The target is an Lrp/AsnC ligand binding domain-containing protein from Paracoccus.

Target sequence: MRPVFVQFRCTPGKTYEVADAIYDREVVSELYSTSGEYDLLAKVYVPEDEDVGHYLSERLFDIPGINRTLTTMTFRAF

Starting nanobody, numbered sequentially along the chain: EVQLVESGGGLVQAGGSLRLSCVASGITISNHFMAWYRQPPGNERDWVATILGGYTNAADSVKGRFTVSRDNAKNTLYLQMNSLEPEDTATYYCWDFGVLIWGQGTLVTVSS

In silico complex, binder last:
């Protein structure tokens, strides 16, 4: 498994509802509210035999209130 | 307004080839995390292929036959489909993982 980071931009006023829904999907290892262009930051471990985009979309991106995502793949931990 | 518009579908015989296009407007899709999906008649949408930068991936059922690519100058995503089989018959959709929008779809029918 490898870590992937996902930022979520939420419909105004819906961030906590979206965060609860993301948490309930039981796929994130860490979830934070953040300042800036995006509202939430998640750390997700994706199985190495899964397609990253499909894995995330199937499990998270159908949640109502998510307006935009940014996925960052990682290569090496220091 | 952000739109994705698929084209290039049609009727093709088994063993044939077809290239689908997805033209984006209202956004620039270079470096976007995108995919092709397909919906066979009476069934759910299935993932086909994904692209992000130099990263590409394809479902096992189409690996080696289908290739996803992007032409940044034309703001267009492509799906090259070779060695088509009747089981590839579906409406094909373009998807952007970042802005979370679908195209309208283009129908591919593969006859035996």
């Amino acid at each position: 498994m490898r870590p992937v980071f996902v930022q979520f931009r939420c419909t105004p006023g819906k961030t906590y509802e979206v965060a609860d829904a993301i948490y309930d999907r039981e796929v994130v290892s860490e979830l934070y509210s953040t300042s800036g262009e995006y509202d939430l930051l998640a750390k997700v471990y994706v199985p190495e035999d899964e397609d990253v985009g499909h894995y995330l979309s199937e499990r998270l991106f159908d949640i109502p209130g998510i307006n935009r995502t940014l996925t960052t793949m990682t290569f090496r931990a220091f | 307004e952000v739109q994705l518009v698929e084209s290039g579908g049609g009727l093709v015989q088994a063993g044939g080839s077809l290239r689908l296009s997805c033209v984006a407007s209202g956004i620039t899709i270079s470096n976007h995390f995108m995919a092709w999906y397909r919906q066979p008649p009476g069934n759910e949408r299935d993932w086909v292929a994904t692209i992000l930068g130099g990263y590409t991936n394809a479902a096992d059922s189409v690996k080696g036959r289908f290739t996803v690519s992007r032409d940044n100058a034309k703001n267009t995503l492509y799906l090259q489909m070779n060695s088509l089989e009747p089981e590839d018959t579906a409406t094909y959709y373009c998807w952007d993982f970042g802005v979370l929008i679908w195209g309208q779809g283009t129908l591919v029918t593969v006859s035996s």

All structures and binding effects described here were predicted by computation, and none was measured.

Round 1 changed G to I at position 98, in the binder's CDR3. Seemingly, the variant's predicted affinity was far lower than that of the parent, the best design so far. G98 had made a backbone-to-backbone hydrogen bond with target T69, but the variant could not be placed on the target with confidence. A bulky side chain that branches close to the backbone may have been hard to fit into this pairing. The edit was dropped.

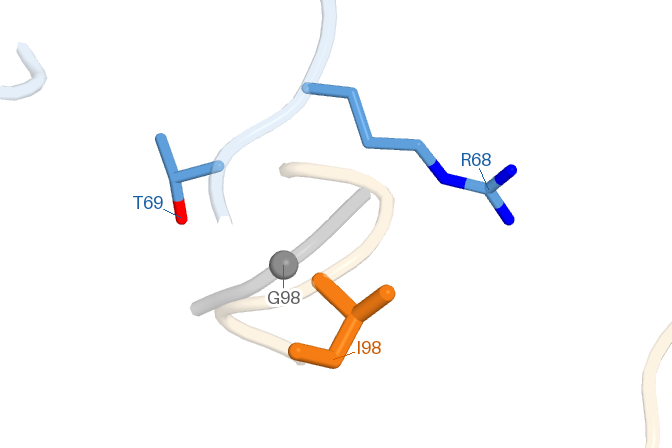
G to I at position 98, laid onto the parent's pose, with the old side chain gray, the new one orange and target R68 and T69 blue. Each close-up shows one of several predicted models, with close polar atoms joined by dashes; some don't hold up in repeat predictions, and the text doesn't count them.

Round 2 set F to Q at position 33, in CDR1, against the parent, and the advantage in predicted binding went to the parent by a wide margin. The F33 ring had rested on target V52, G53 and T71, whereas the variant had no reliable binding mode. Flexible, polar glutamine was probably a poor cover for this small patch, and F33 stayed.

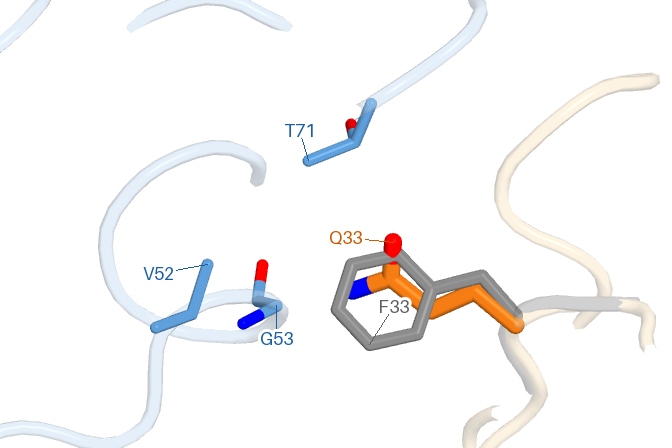
F to Q at position 33, overlaid on the parent's pose beside target V52, G53 and T71.

Round 3 tried F to H at position 33. Per the model, this edit probably lowered affinity sharply. Histidine offered target V52, G53 and T71 a smaller, more polar ring, and no convincing complex emerged. Together with the glutamine result, this suggested that the site needed hydrophobic bulk as well as a flat shape. The edit was discarded.

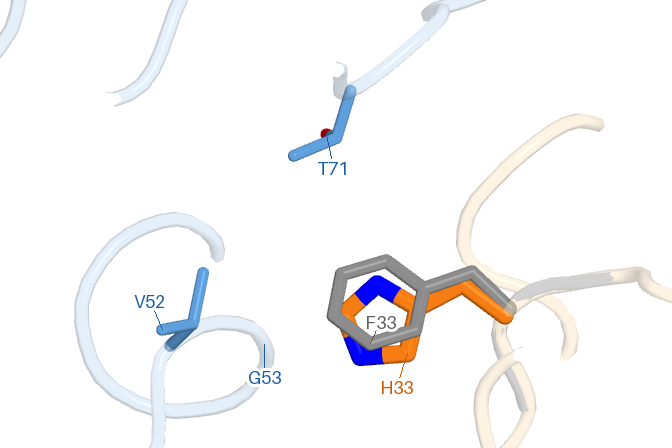
F to H at position 33, overlaid on the parent's pose beside target V52, G53 and T71.

Round 4 changed F to R at position 97, in CDR3. The variant's computed affinity appeared far below the parent's. F97 had packed against target G53, H54, S57 and F61 while its backbone hydrogen-bonded to target T69. With arginine the binder's placement became uncertain, plausibly because a charge was costly to bury where the ring had lain. F97 was retained.

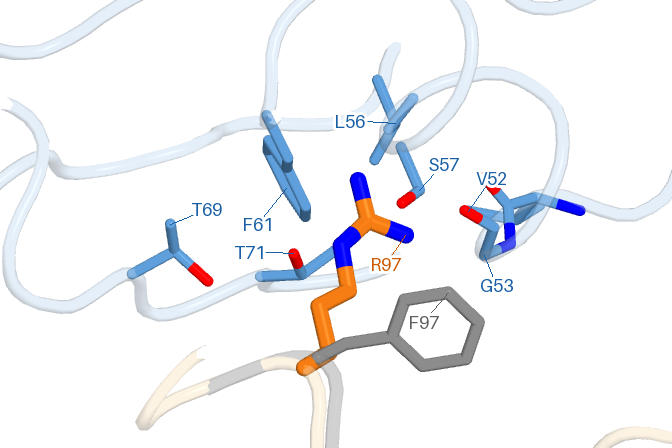
F to R at position 97, laid onto the parent's pose near target G53, S57, F61 and T69.

Round 5 combined F to G at position 33, L to V at position 52 and L to F at position 100. In modelled binding, the parent held a large advantage and was kept. In the parent, F33 covered target V52, G53 and T71, L52 in CDR2 touched target M73, and L100 in CDR3 lay against target F61, I66 and T69. The variant found no dependable orientation. Removing the F33 ring was a plausible cause, but the three effects could not be separated.

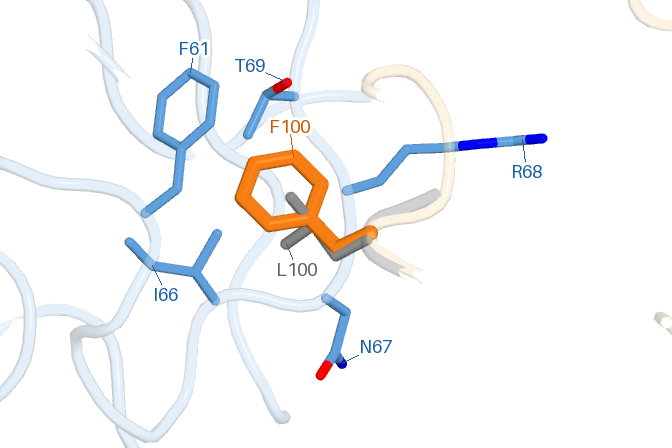
L to F at position 100, laid onto the parent's pose near target F61, I66 and T69.

Round 6 made a single edit, L to E at position 100. According to the model, it probably cut affinity severely. Leucine's contacts with target F61, I66 and T69 gave way to an ill-defined complex. A carboxylate gives up favorable contact with water when buried, and this largely nonpolar patch likely offered little in return. L100 stayed.

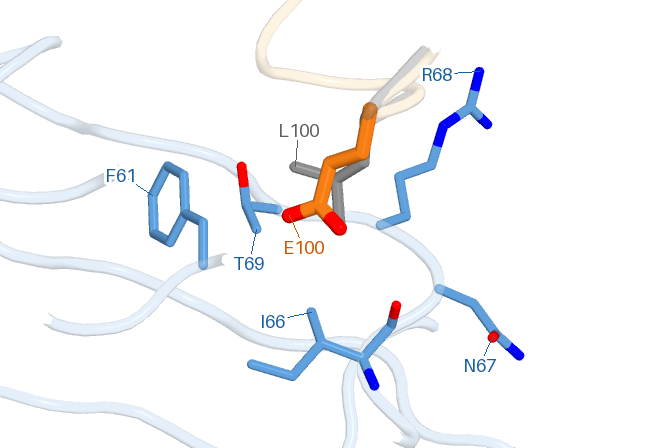
L to E at position 100, laid onto the parent's pose near target F61, I66 and T69.

Round 7 changed G to S at position 98. The variant's predicted affinity seemed higher than the parent's, and it became the new parent. S98 kept the backbone pairing with target T69, while binder L100 lost its packing on that residue. These contacts did not explain the gain. Serine may have restrained the loop more than glycine did without crowding it as isoleucine might.

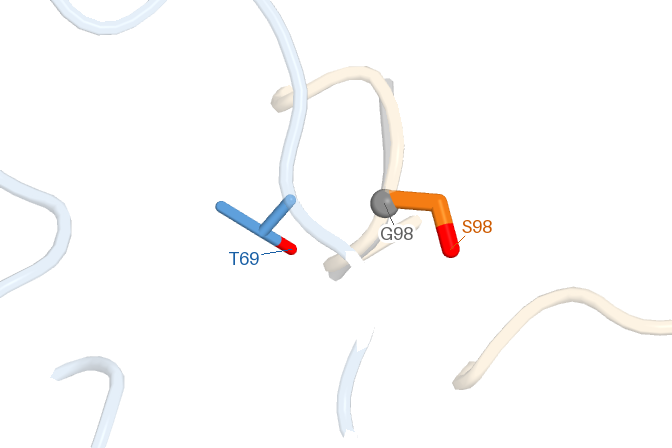
G to S at position 98, shown with target T69.

Round 8 compared Y to F at position 55, in CDR2, with the new parent, and predicted binding favored the parent. Y55 had hydrogen-bonded to target D51 and the backbone of target V52, and had packed against target M73. F55 only grazed target F75, although binder L100 regained contact with target T69. Since the edit removed just a hydroxyl, that group's bonds probably held the ring in place. Y55 was kept.

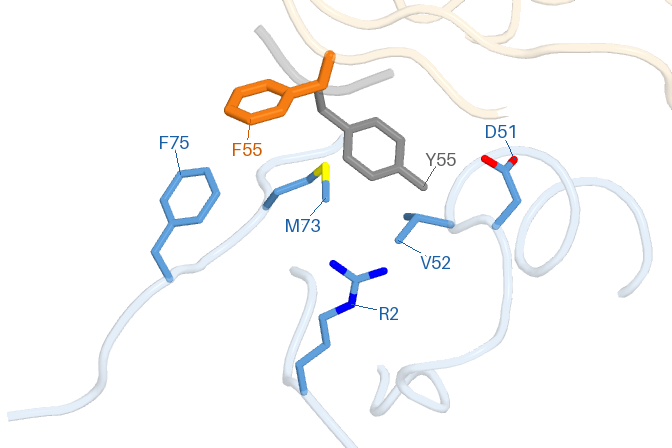
Y to F at position 55, shown with target D51, V52, M73 and F75.

Round 9 tested F to D at position 97. Per the model, affinity probably fell steeply. The parent's ring had lain on target G53, S57 and F61, but the aspartate variant could not be positioned reliably and was dropped. Charges of both signs had now fared badly here, which pointed to a need for a large, uncharged side chain.

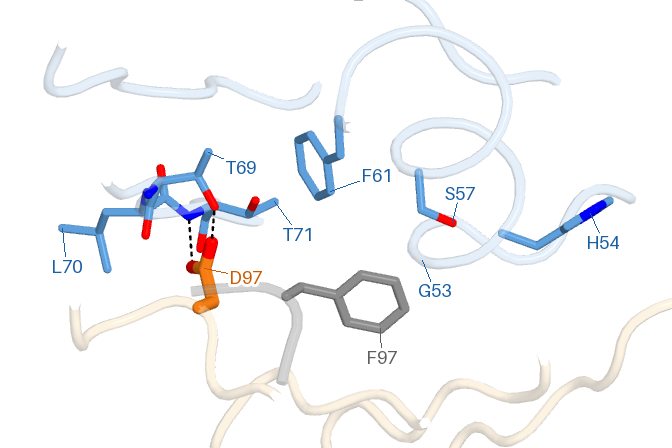
F to D at position 97, shown with target G53, H54, S57, F61 and T69.

Round 10 changed N to R at position 57, in CDR2. Seemingly, the variant's computed affinity was about the same as the parent's. N57 had both hydrogen-bonded to and packed against target D51. The longer R57 bonded instead to the backbone of target E48, D49 and E50 and lay along target D49, E50 and D51, while binder L100 again touched target T69. The cost of ordering a flexible arginine may have offset the added contacts, and the parent stood.

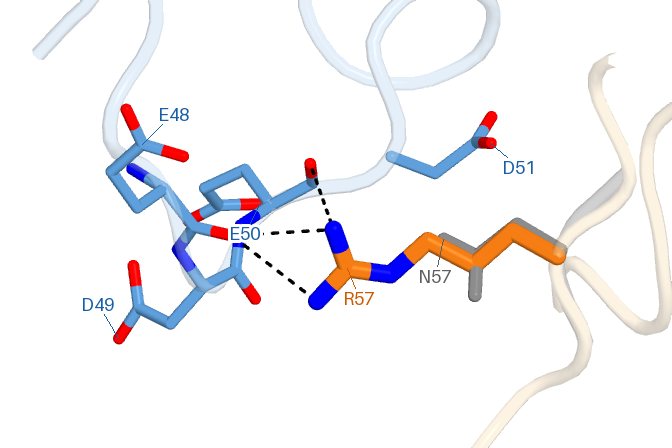
N to R at position 57, shown with target E48, D49, E50 and D51.

Round 11 weighed N to S at position 57 against the parent, and the advantage in expected binding lay with the parent. Serine preserved a hydrogen bond to target D51 but no longer packed against it, and binder V99 lost contact with target R68. Asparagine and arginine had each supplied both bonding and packing on this target loop, so serine was perhaps too short. N57 remained.

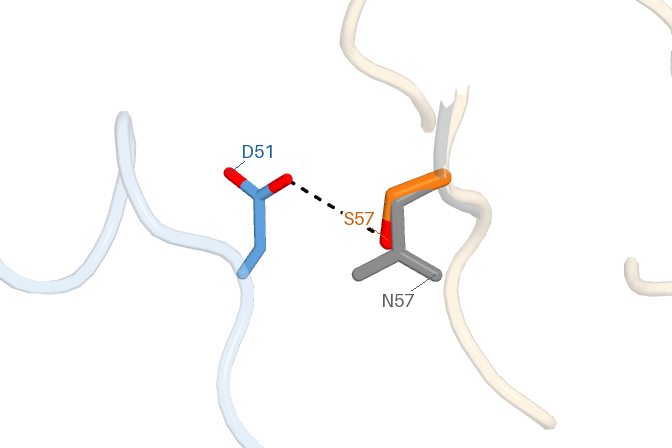
N to S at position 57, shown with target D51.

Round 12 introduced F to Y at position 97. By the model's account, the edit probably boosted affinity. Y97 preserved the ring's packing on target G53, S57 and F61 and the backbone bond to target T69, and it added a hydrogen bond to the backbone of target H54. Unlike arginine or aspartate, tyrosine apparently supplied a polar contact without sacrificing the aromatic fit. It joined S98 in the parent.

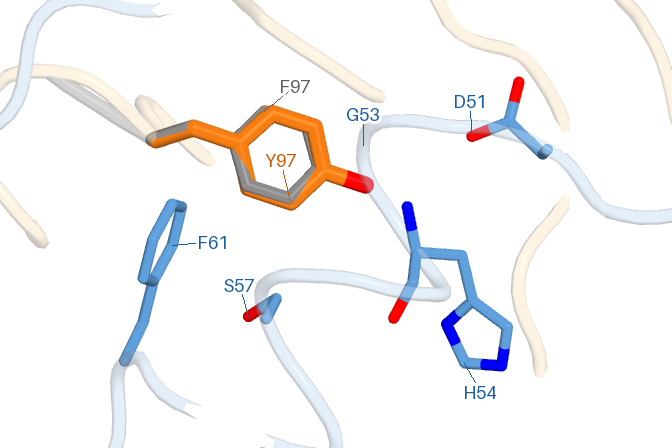
F to Y at position 97, shown with target G53, H54, S57 and F61.

Round 13 brought together N to D at position 31 in CDR1, T to I at position 56 in CDR2 and S to N at position 98. The variant's modelled affinity appeared higher than the parent's, and all three edits were carried forward. Positions 31 and 56 had no lasting contact with the target before or after, and N98 maintained the backbone pairing with target T69.

Elsewhere, binder Y55 gained packing on target V52 and a hydrogen bond to its backbone, a bond also seen in an earlier parent. A better seated Y55 may have contributed, but no single edit could be credited.

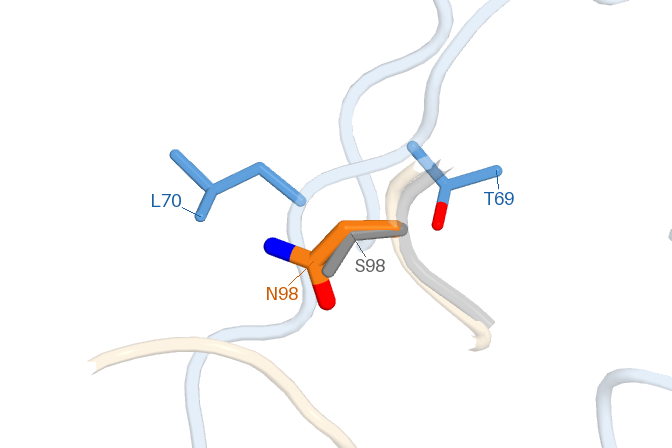
S to N at position 98, shown with target T69 and L70.

Round 14 matched T to R at position 50, in CDR2, against this parent, and predicted binding strongly favored the parent. T50 had sat against target D51 and hydrogen-bonded to it, whereas the variant yielded no trustworthy complex. Although arginine can pair with aspartate, it was probably too long for the space that threonine filled. T50 was kept.

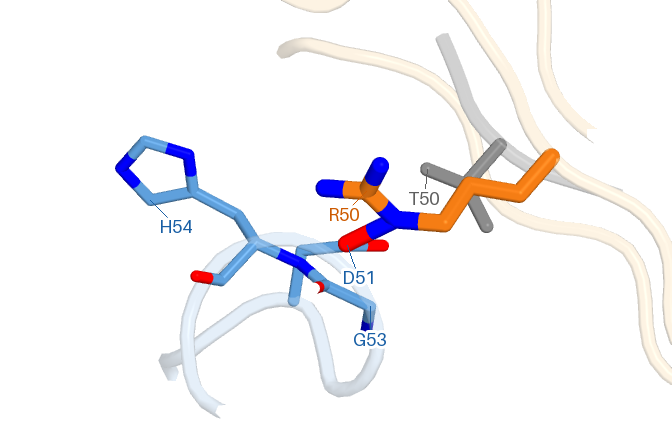
T to R at position 50, shown with target D51, G53 and H54.

Round 15 tried L to I at position 100. Per the model, this probably lowered affinity. Leucine had packed against target F61, I66 and T69, while isoleucine merely brushed those residues and target N67. The two side chains are alike in size and hydrophobicity, so the position of the branch likely mattered. The edit was not adopted.

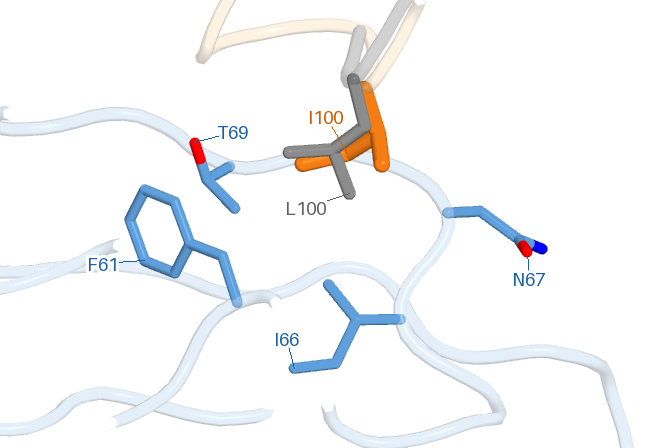
L to I at position 100, shown with target F61, I66, N67 and T69.

Round 16 combined F to L at position 33, N to L at position 57 and L to I at position 100. The variant's predicted affinity seemed far lower than the parent's, and it was set aside. L33 reached target G53 and T71 but no longer V52. L57 touched target D51 without a hydrogen bond, and I100 retained only target I66 among leucine's partners.

The binder's framework residues Y37 and W47 also lost their packing on target H54, although binder V99 gained contact with target R68. Isoleucine at position 100 had been unfavorable alone, and the larger drop here suggested a further cost from one or both of the other edits.

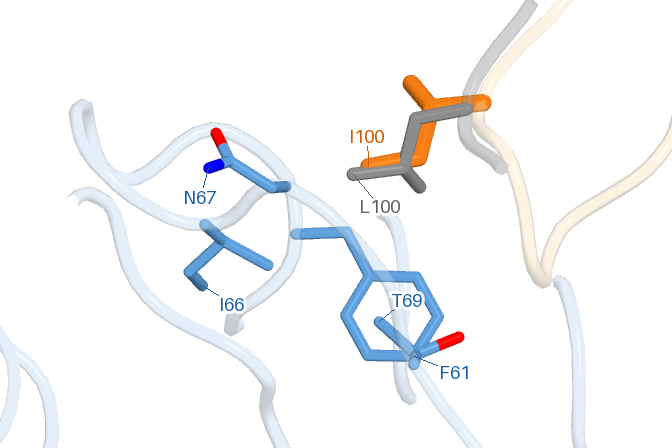
L to I at position 100 in the combined variant, shown with target F61, I66, N67 and T69.

The best design overall came from round 13 and was predicted to bind far better than the starting nanobody. It carried N to D at position 31, T to I at position 56, F to Y at position 97 and, by way of serine, G to N at position 98.

Final sequence: EVQLVESGGGLVQAGGSLRLSCVASGITISDHFMAWYRQPPGNERDWVATILGGYINAADSVKGRFTVSRDNAKNTLYLQMNSLEPEDTATYYCWDYNVLIWGQGTLVTVSS

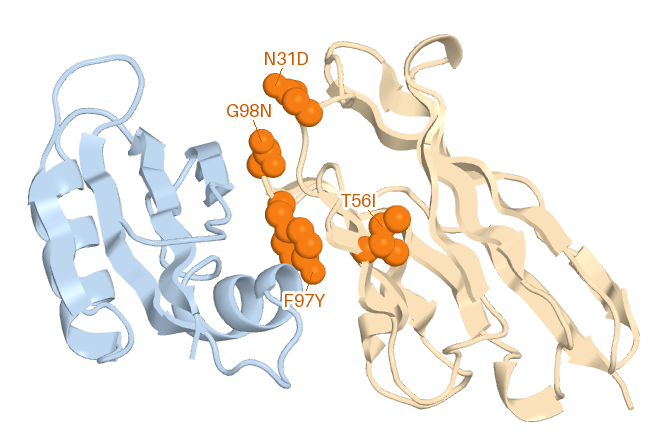
The whole final complex, with the target pale blue, the binder pale orange and the side chains that differ from the start as orange spheres.

For this target, the predictions favored a binder with aromatic rings against the helix bearing target V52, G53, H54 and S57. Phenylalanine served best at binder position 33 and tyrosine at position 97, with framework Y37 and W47 flanking target H54. Leucine was preferred at position 100, against target F61, I66 and T69. Position 98 paired with target T69 through its backbone and accepted a compact polar side chain, serine or asparagine.

Around target D51, the predictions favored hydrogen bonds from binder T50, Y55 and N57, with arginine an even trade at position 57. Binder L52 and Y55 covered target M73 nearby. The choices to avoid, on this computed evidence, were charges at positions 97 and 100, polar replacements for F33, isoleucine at 98 or 100, arginine at 50, serine at 57 and removal of the Y55 hydroxyl.